Minibinder variants against an ECF sigma factor from Chitinophaga

The target was RNA polymerase sigma-70 factor, ECF subfamily, from Chitinophaga, possibly a single domain of it.

Target sequence: MHVDEYNEKELLRLVAEGDETAYRQLFHLHWNNVYTVALVLTKSVPLAEDMVQDVFLKVWQKRDQFGHVERFEDYLFMMARNHIFTELKKKAKDETFKKGIIDYFESSGNHADITLLTKETQEQINLAIRQLTPQQELVYRLSRDQGLSHEEIAQQLNISRNTVRNHIVQSLKVIRDYLKDNTSGAVLVWALLKIFFQHH

Starting minibinder: SSEIDELLEEANELQMQLIDAIIDLIEDPNDENRSEVREILGQIAELLDQIEPSIHSLTDEQRRKYFATLFVLIQIEYKLKDV

Here is the predicted structure of the unmutated complex.
């Protein structure tokens, strides 16, 4: 839920100042997101619960860095991912699974989307983007390159928010149709996420 | 190995369905469309659970598909929770 964005910045400021009540609220708002990631990766409720506690302890310990955090959810996702992968590497007995985690983490640290895309697949995605109308491409550029919300795009282009959403939906359909016969489902989902959800 | 390939292909087909469900959710954000996305994610997760016991015998291609699919589940949960 984005209804708390205003409250989130104040909450982060209070946590950075050492406010434990604000920290407990931050935990309650976000613990389930960390738990879900941990549960998917560990497949163990006890381990996932332990990892949630460890991640939020680290959040508290690094609270003085919050002045530079623009989106806490993105910060938390990266911190949780890094912590959970580190713990899985330490505890893995299965060398094939451990190697899969290492390959995923090292390829997907700050470059996660690169490991899913071959040079050929990246070119197909680029060609699919070229199938967009000029207005659809403009909406794409404003969203991805400038980080504008749908409402900000609507205001800048002097069109309705509904028109922006329609451009996005049509863009996704064009890209889906262009790629569907030549690209795996996982790569298609990745392309959609990369193209239209980079700033949420 | 043939059984693993069939599970991975089934997961691929579910990801194609997931694409359509995500587009529907973006077009019309409502509880029914959110539930459809979550249901498909659950089915993909179940297929990955069936592959996991064989993780150390996967070929490089099977391993790549498995982890690509797993990452899709993680990223969708994170990116679409507020849509």

All structures and binding effects described here were computed, and none was measured.

Variant 1. F67I, in binder helix 3, left predicted affinity about level with the starting design, which remained the reference (the best design so far). The phenylalanine had rested against target F97 and G100, whereas isoleucine met target I101 and Y104. Elsewhere, binder H56 lost a backbone hydrogen bond to target T96, and binder R63 its salt bridge to target D103. The new nonpolar contacts apparently made up for the losses.

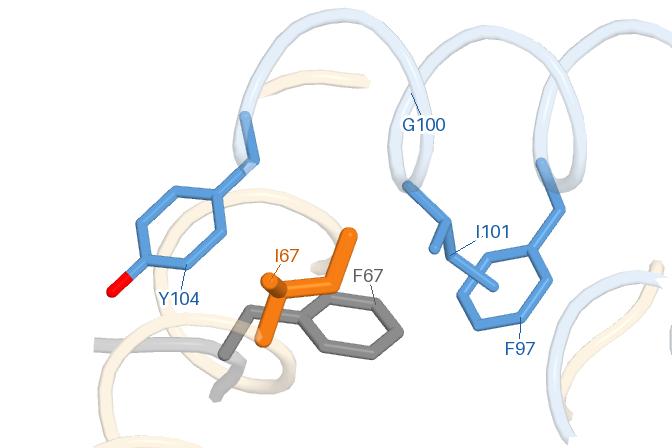
F67I beside target F97, G100, I101 and Y104, with the old side chain gray, the new one orange and target residues blue. Dashes in these pictures mark polar contacts in a single prediction; some don't hold up in repeat predictions, and the text doesn't count them.

Variant 2. D20K, in binder helix 1, was expected to hurt and was dropped. The aspartate had formed a salt bridge with target R176. The lysine could not be placed reliably, so its contacts were unknown. A positive charge facing an arginine would plausibly turn attraction into repulsion.

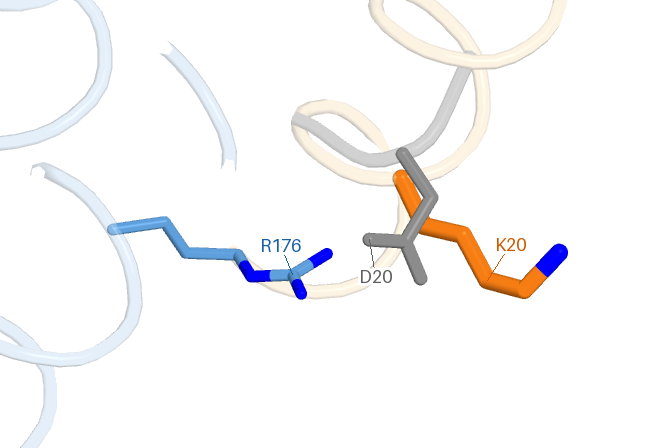
D20K with target R176.

Variant 3. With E77D and L80Y together in binder helix 3, the modelled interface neither improved nor deteriorated appreciably, and the reference stood. Binder E77 had only grazed target T36, and the shorter aspartate found no lasting partner. Tyrosine lay against target F197 as leucine had, preserving that nonpolar contact. The binder also gave up the H56 backbone hydrogen bond and the salt bridges from its D49 and R63 to target K43 and D103, suggesting that these mattered little.

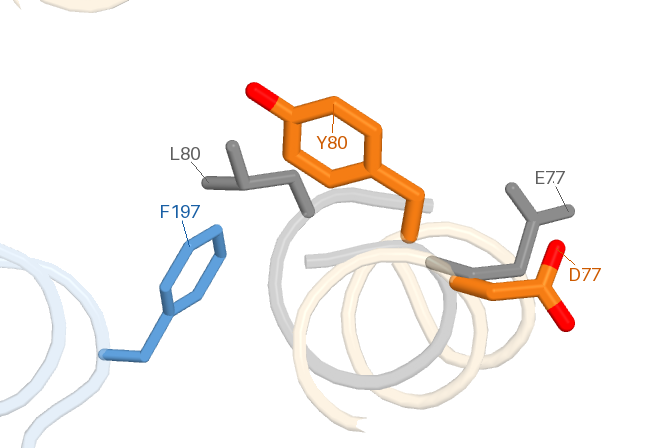
L80Y and E77D with target F197, the old binder overlaid on the new pose.

Variant 4. F67Y was expected to make little difference and was not kept. The hydroxyl-bearing ring still touched target F97 but exchanged target G100 for I101. The binder settled differently: its F71 reached target F105, while its I55 left target F97 and its D49 salt bridge and H56 backbone hydrogen bond disappeared. Position 67 seemed to accept several bulky, largely nonpolar side chains.

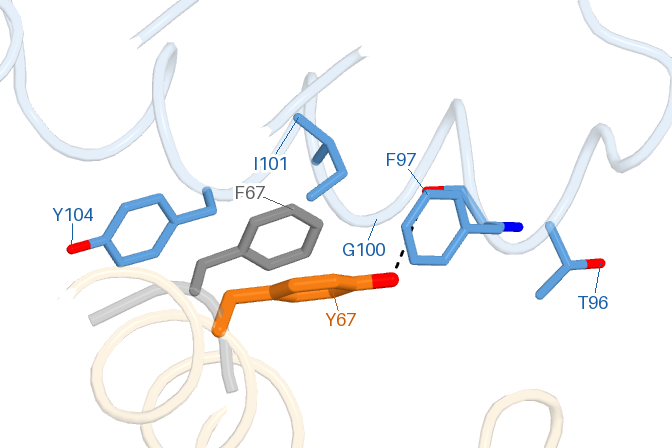
F67Y among target T96, F97, G100, I101 and Y104.

Variant 5. Predicted affinity hardly moved with Q15I in binder helix 1, so the reference was unchanged. Glutamine had covered target G185 and A186, but the shorter, branched isoleucine touched only G185. Binder L73 and Y78 picked up target V40 and V37, and the H56 backbone hydrogen bond was lost again. Added hydrophobicity seemed to offer little beside these small target residues.

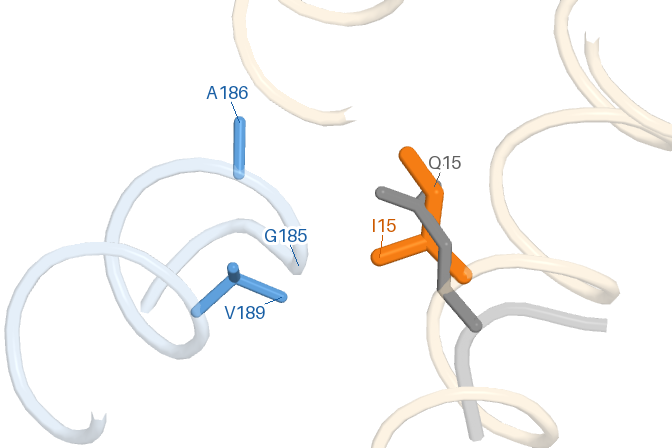
Q15I near target G185, A186 and V189.

Variant 6. K79R, in binder helix 3, left the modelled interface about as good as before and was set aside. Lysine had merely brushed target D74, L193, F197, Q198 and H200. Arginine settled against target F197, as its flat guanidinium group can do on an aromatic ring, but evidently added too little to matter.

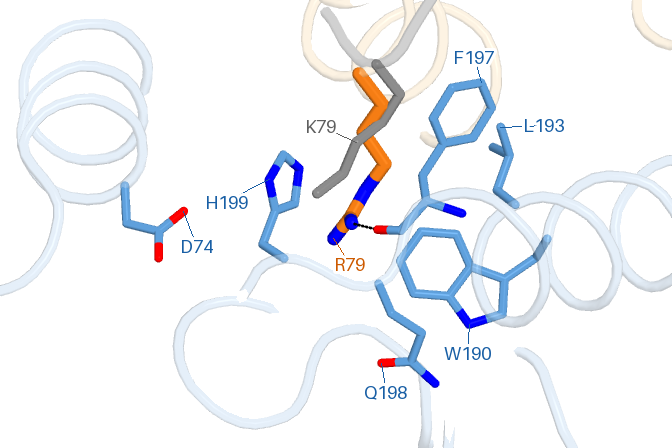
K79R with target D74, W190, L193, F197, Q198 and H199.

Variant 7. H56D, in the loop before binder helix 3, was expected neither to help nor to hurt and was not adopted. Histidine had touched and hydrogen-bonded target D94, with a backbone hydrogen bond to target T96. Aspartate instead formed a salt bridge with target K58. Binder F71 gained target F105, binder I55 and F67 left target F97, and binder Y78 lost its hydrogen bond to the target E73 backbone. The loop appeared to have no strongly preferred partner.

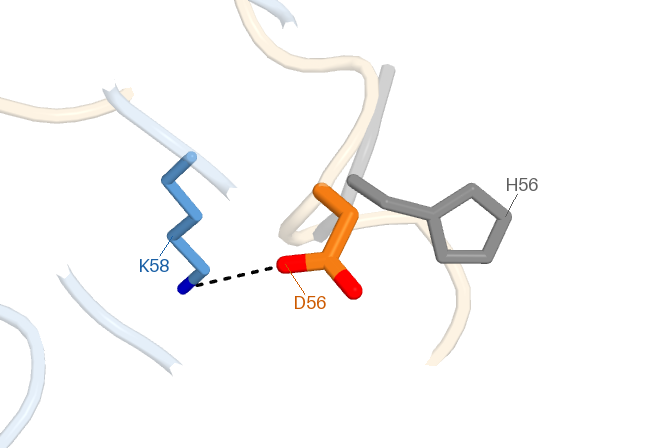
H56D with target K58, the old binder overlaid on the new pose.

Variant 8. I74F and K79F, both in binder helix 3, gave higher predicted affinity and became the reference. Binder F74 retained the isoleucine's contacts with target V37, L41 and F77, though not V40. Binder F79 replaced the lysine's glancing contacts with packing against target L193 and F197, a natural setting for an aromatic ring. The H56 backbone hydrogen bond, the R63 salt bridge and the contact of binder Q75 with target F77 were lost. Better nonpolar burial probably explained the gain, but neither replacement was tried alone.

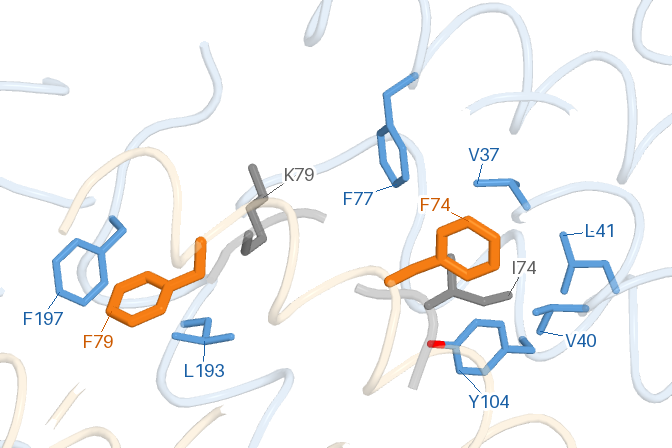
I74F and K79F with target V37, V40, L41, F77, Y104, L193 and F197.

Variant 9. The modelled interface deteriorated with I26Q in binder helix 1, and the replacement was discarded. Glutamine touched target V169 and F197 just as isoleucine had, although the binder moved on the target. The unchanged partners did not explain the loss by themselves, but a polar amide probably suited those hydrophobic neighbours less well.

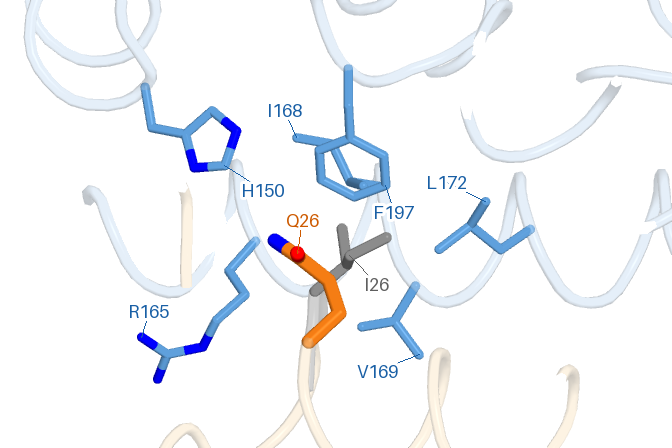
I26Q among target H150, R165, I168, V169, L172 and F197.

Variant 10. Combining I26F with F79M lowered predicted affinity, so variant 8 remained the reference. Binder F26 kept target F197, traded target V169 for F196 and gained a backbone hydrogen bond with target R165. Binder M79 kept the phenylalanine's partners, target L193 and F197. The contacts showed no obvious defect. A ring may have been too bulky at 26, or flexible methionine a poorer fit at 79, but the two effects could not be separated.

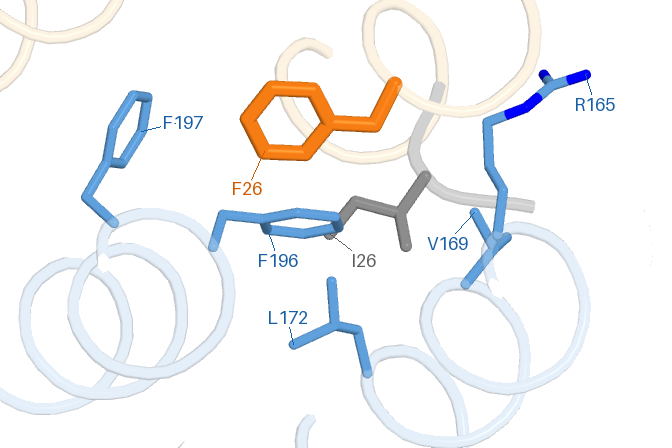
I26F with target R165, V169, L172, F196 and F197.

Variant 11. L70E and I76L, paired in binder helix 3, were expected to hurt severely and were rejected. Binder L70 had lain against target L41, while glutamate only skimmed target V40. Binder I76 had engaged target V189 and L193, where leucine made no persistent contact. The binder repositioned, its M16 leaving target G185 and its E27 gaining a backbone hydrogen bond with target R165. A charge on a hydrophobic patch and an altered side-chain shape could each have contributed.

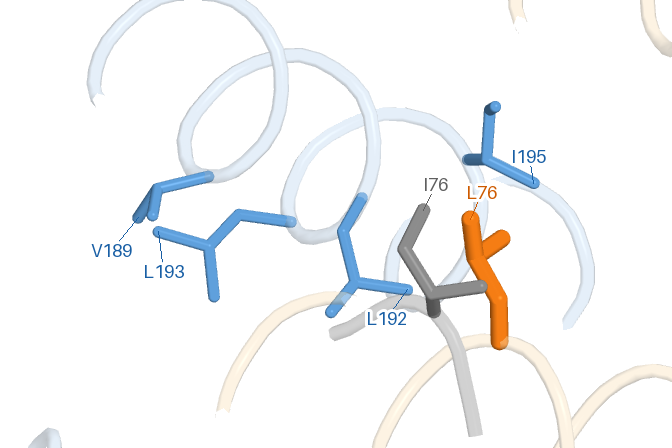
I76L near target V189, L192, L193 and I195.

Variant 12. Predicted affinity was lower with N12L in binder helix 1, which was not retained. Asparagine had hydrogen-bonded the backbone of target G185. Leucine touched target G185 and A186 but had no side-chain group able to make that bond. Binder Q15 lost both those residues, and binder V72 exchanged target A186 for W190. This spot seemed to favor a small polar partner over extra hydrophobic surface.

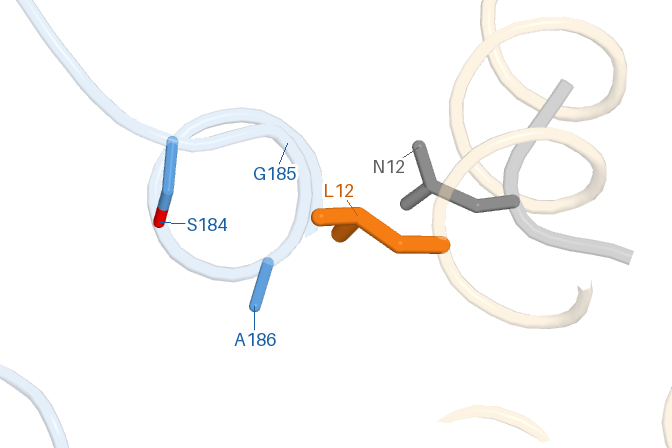
N12L beside target S184, G185 and A186.

Variant 13. E27D, in binder helix 1, produced no clear change in the modelled interface, and the reference stayed. Glutamate had touched target V169 and formed a salt bridge with target K173. The shorter aspartate kept V169 and turned to target R165, making a salt bridge and a backbone hydrogen bond. Binder F71 lost contact with target F85. Either acid could apparently find a basic partner here.

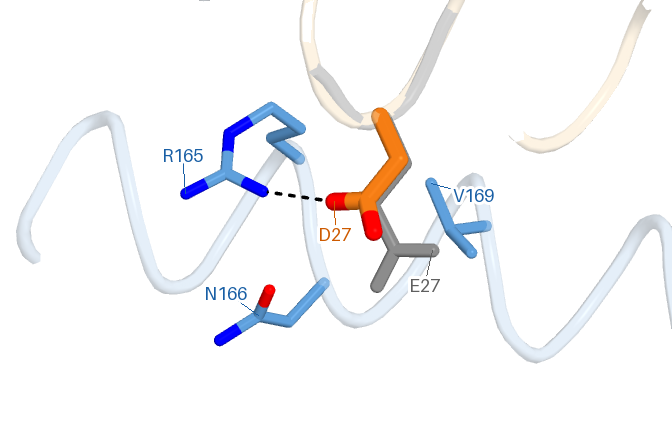
E27D with target R165, N166 and V169, the old binder overlaid on the new pose.

Variant 14. I19A, in binder helix 1, was expected to help and was carried into the reference. Isoleucine had touched target R176, L188, V189 and L192, while alanine reached only L188. Its neighbours gained, however: binder L18 met target V189, binder I22 met target L193, and binder D20 formed a salt bridge with target K180. Removing bulk probably let the helix sit closer, so a residue with many partners had not necessarily been the best fit.

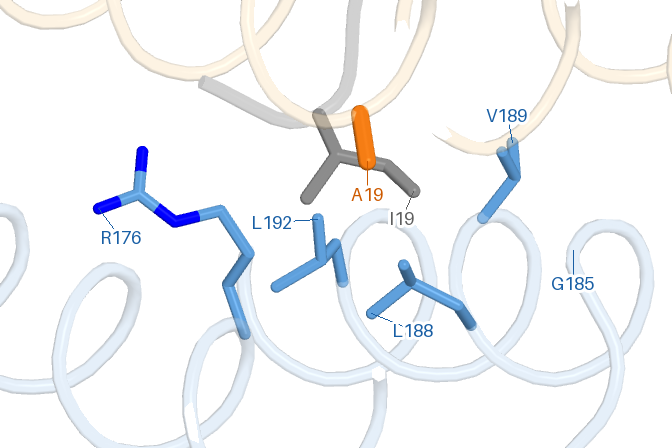
I19A among target R176, G185, L188, V189 and L192.

Variant 15. With E52L in binder helix 2 and D82N in helix 3, the modelled interface improved, and both entered the reference. Binder E52 had scarcely reached target K43, whereas leucine lay against target F97. Binder N82 touched target F197 as aspartate had, but without the charge. As the binder shifted, its R63 met target Y104, its F71 moved from target Y104 to I114, and its F74 traded target F77 for V40. Removing charges beside aromatic rings was a plausible benefit, though neither replacement could be credited separately.

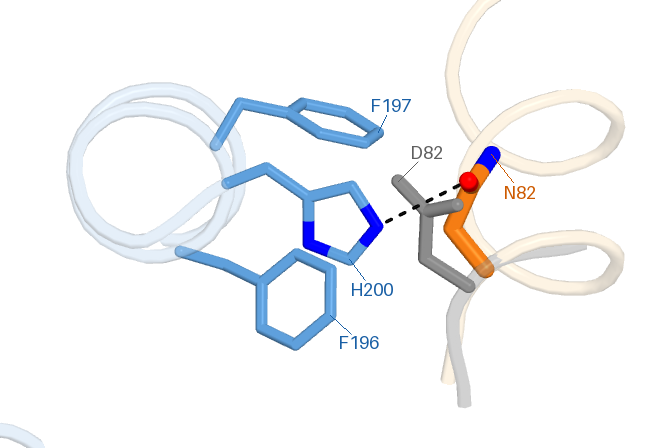
D82N with target F196, F197 and H200, the old binder overlaid on the new pose.

Variant 16. F74K together with Q75R, in binder helix 3, gave lower predicted affinity and left the reference in place. Lysine kept the phenylalanine's partners, by then target L39 and V40, but brought a charge to them. Arginine retained the glutamine's contact with target W190 and added target N32 and L193. Binder I76 gained target V189, while binder N82 and V83 lost target F197 and F196. Positive charges on a mostly hydrophobic surface may have outweighed the added contacts, with each replacement's share unknown.

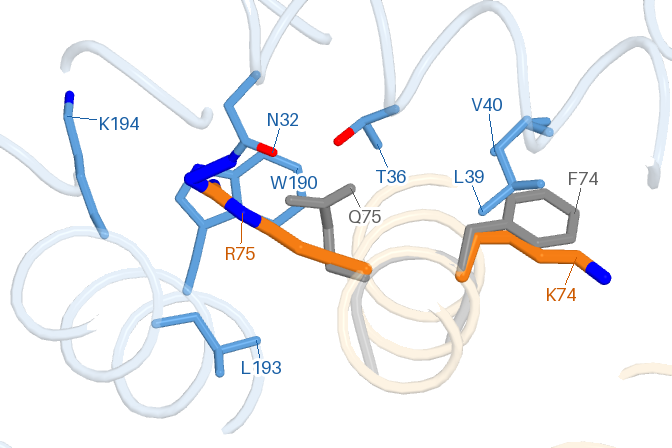
Q75R and F74K with target N32, T36, L39, V40, W190, L193 and K194.

Variant 17. The modelled interface deteriorated sharply with N12R and M16R in binder helix 1, and neither was kept. Binder R12 lost the asparagine's hydrogen bond and only grazed target G185. Binder M16 had covered target K180, S184 and G185, whereas arginine held only K180, hydrogen-bonding its backbone. The binder moved, and its F71 left target I114 and W190. New contacts from binder Q15, F67 and I76 to target A186, G100 and V189, respectively, did not compensate. The lost bond echoed N12L, and added positive charge near target K180 may have compounded it.

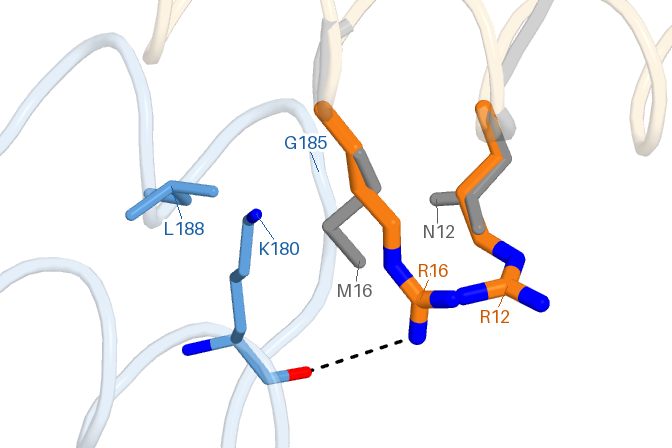
M16R and N12R with target K180, G185 and L188, the old binder overlaid on the new pose.

The best design overall was variant 15, carrying I19A, E52L, I74F, K79F and D82N. Its predicted affinity was far higher than that of the starting design, and its interface was modelled with confidence.

Final minibinder: SSEIDELLEEANELQMQLADAIIDLIEDPNDENRSEVREILGQIAELLDQILPSIHSLTDEQRRKYFATLFVLFQIEYFLKNV

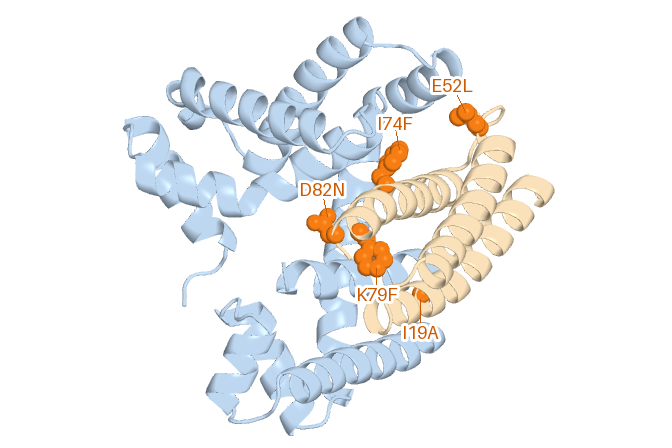
The whole final complex, with the target pale blue, the binder pale orange and side chains that differ from the start as orange spheres.

Against this target, the predictions favored an interface carried by binder helices 1 and 3. Helix 1 did best with asparagine at 12 to hydrogen-bond the target G185 backbone, small alanine at 19 against target L188, and acids at 20, facing target R176 and K180, and at 27, facing target K173 or R165. Binder M16 covered target K180, S184 and G185, while binder I22, I23 and I26 supplied aliphatic contact with target L172, L192, L193 and F196.

In helix 3, the predictions favored hydrophobic side chains: L70 and F74 at the target L39 and V40 patch, F71 at target I114 and W190, and I76 and F79 at the target surface formed by L193, F196 and F197. Uncharged residues at binder 52 and 82 accompanied a gain beside target F97 and F197, although this evidence, like that for 70, 74, 76 and 79, came from paired replacements. Binder positions 15, 56, 67, 77 and 80 tolerated the changes tried. The predictions argued against lysine at binder 20, glutamine at 26 and loss of the hydrogen bond at 12. With less certainty about individual causes, they also argued against charges at 16, 70, 74 and 75 and against reshaping the side chains at 26 and 76.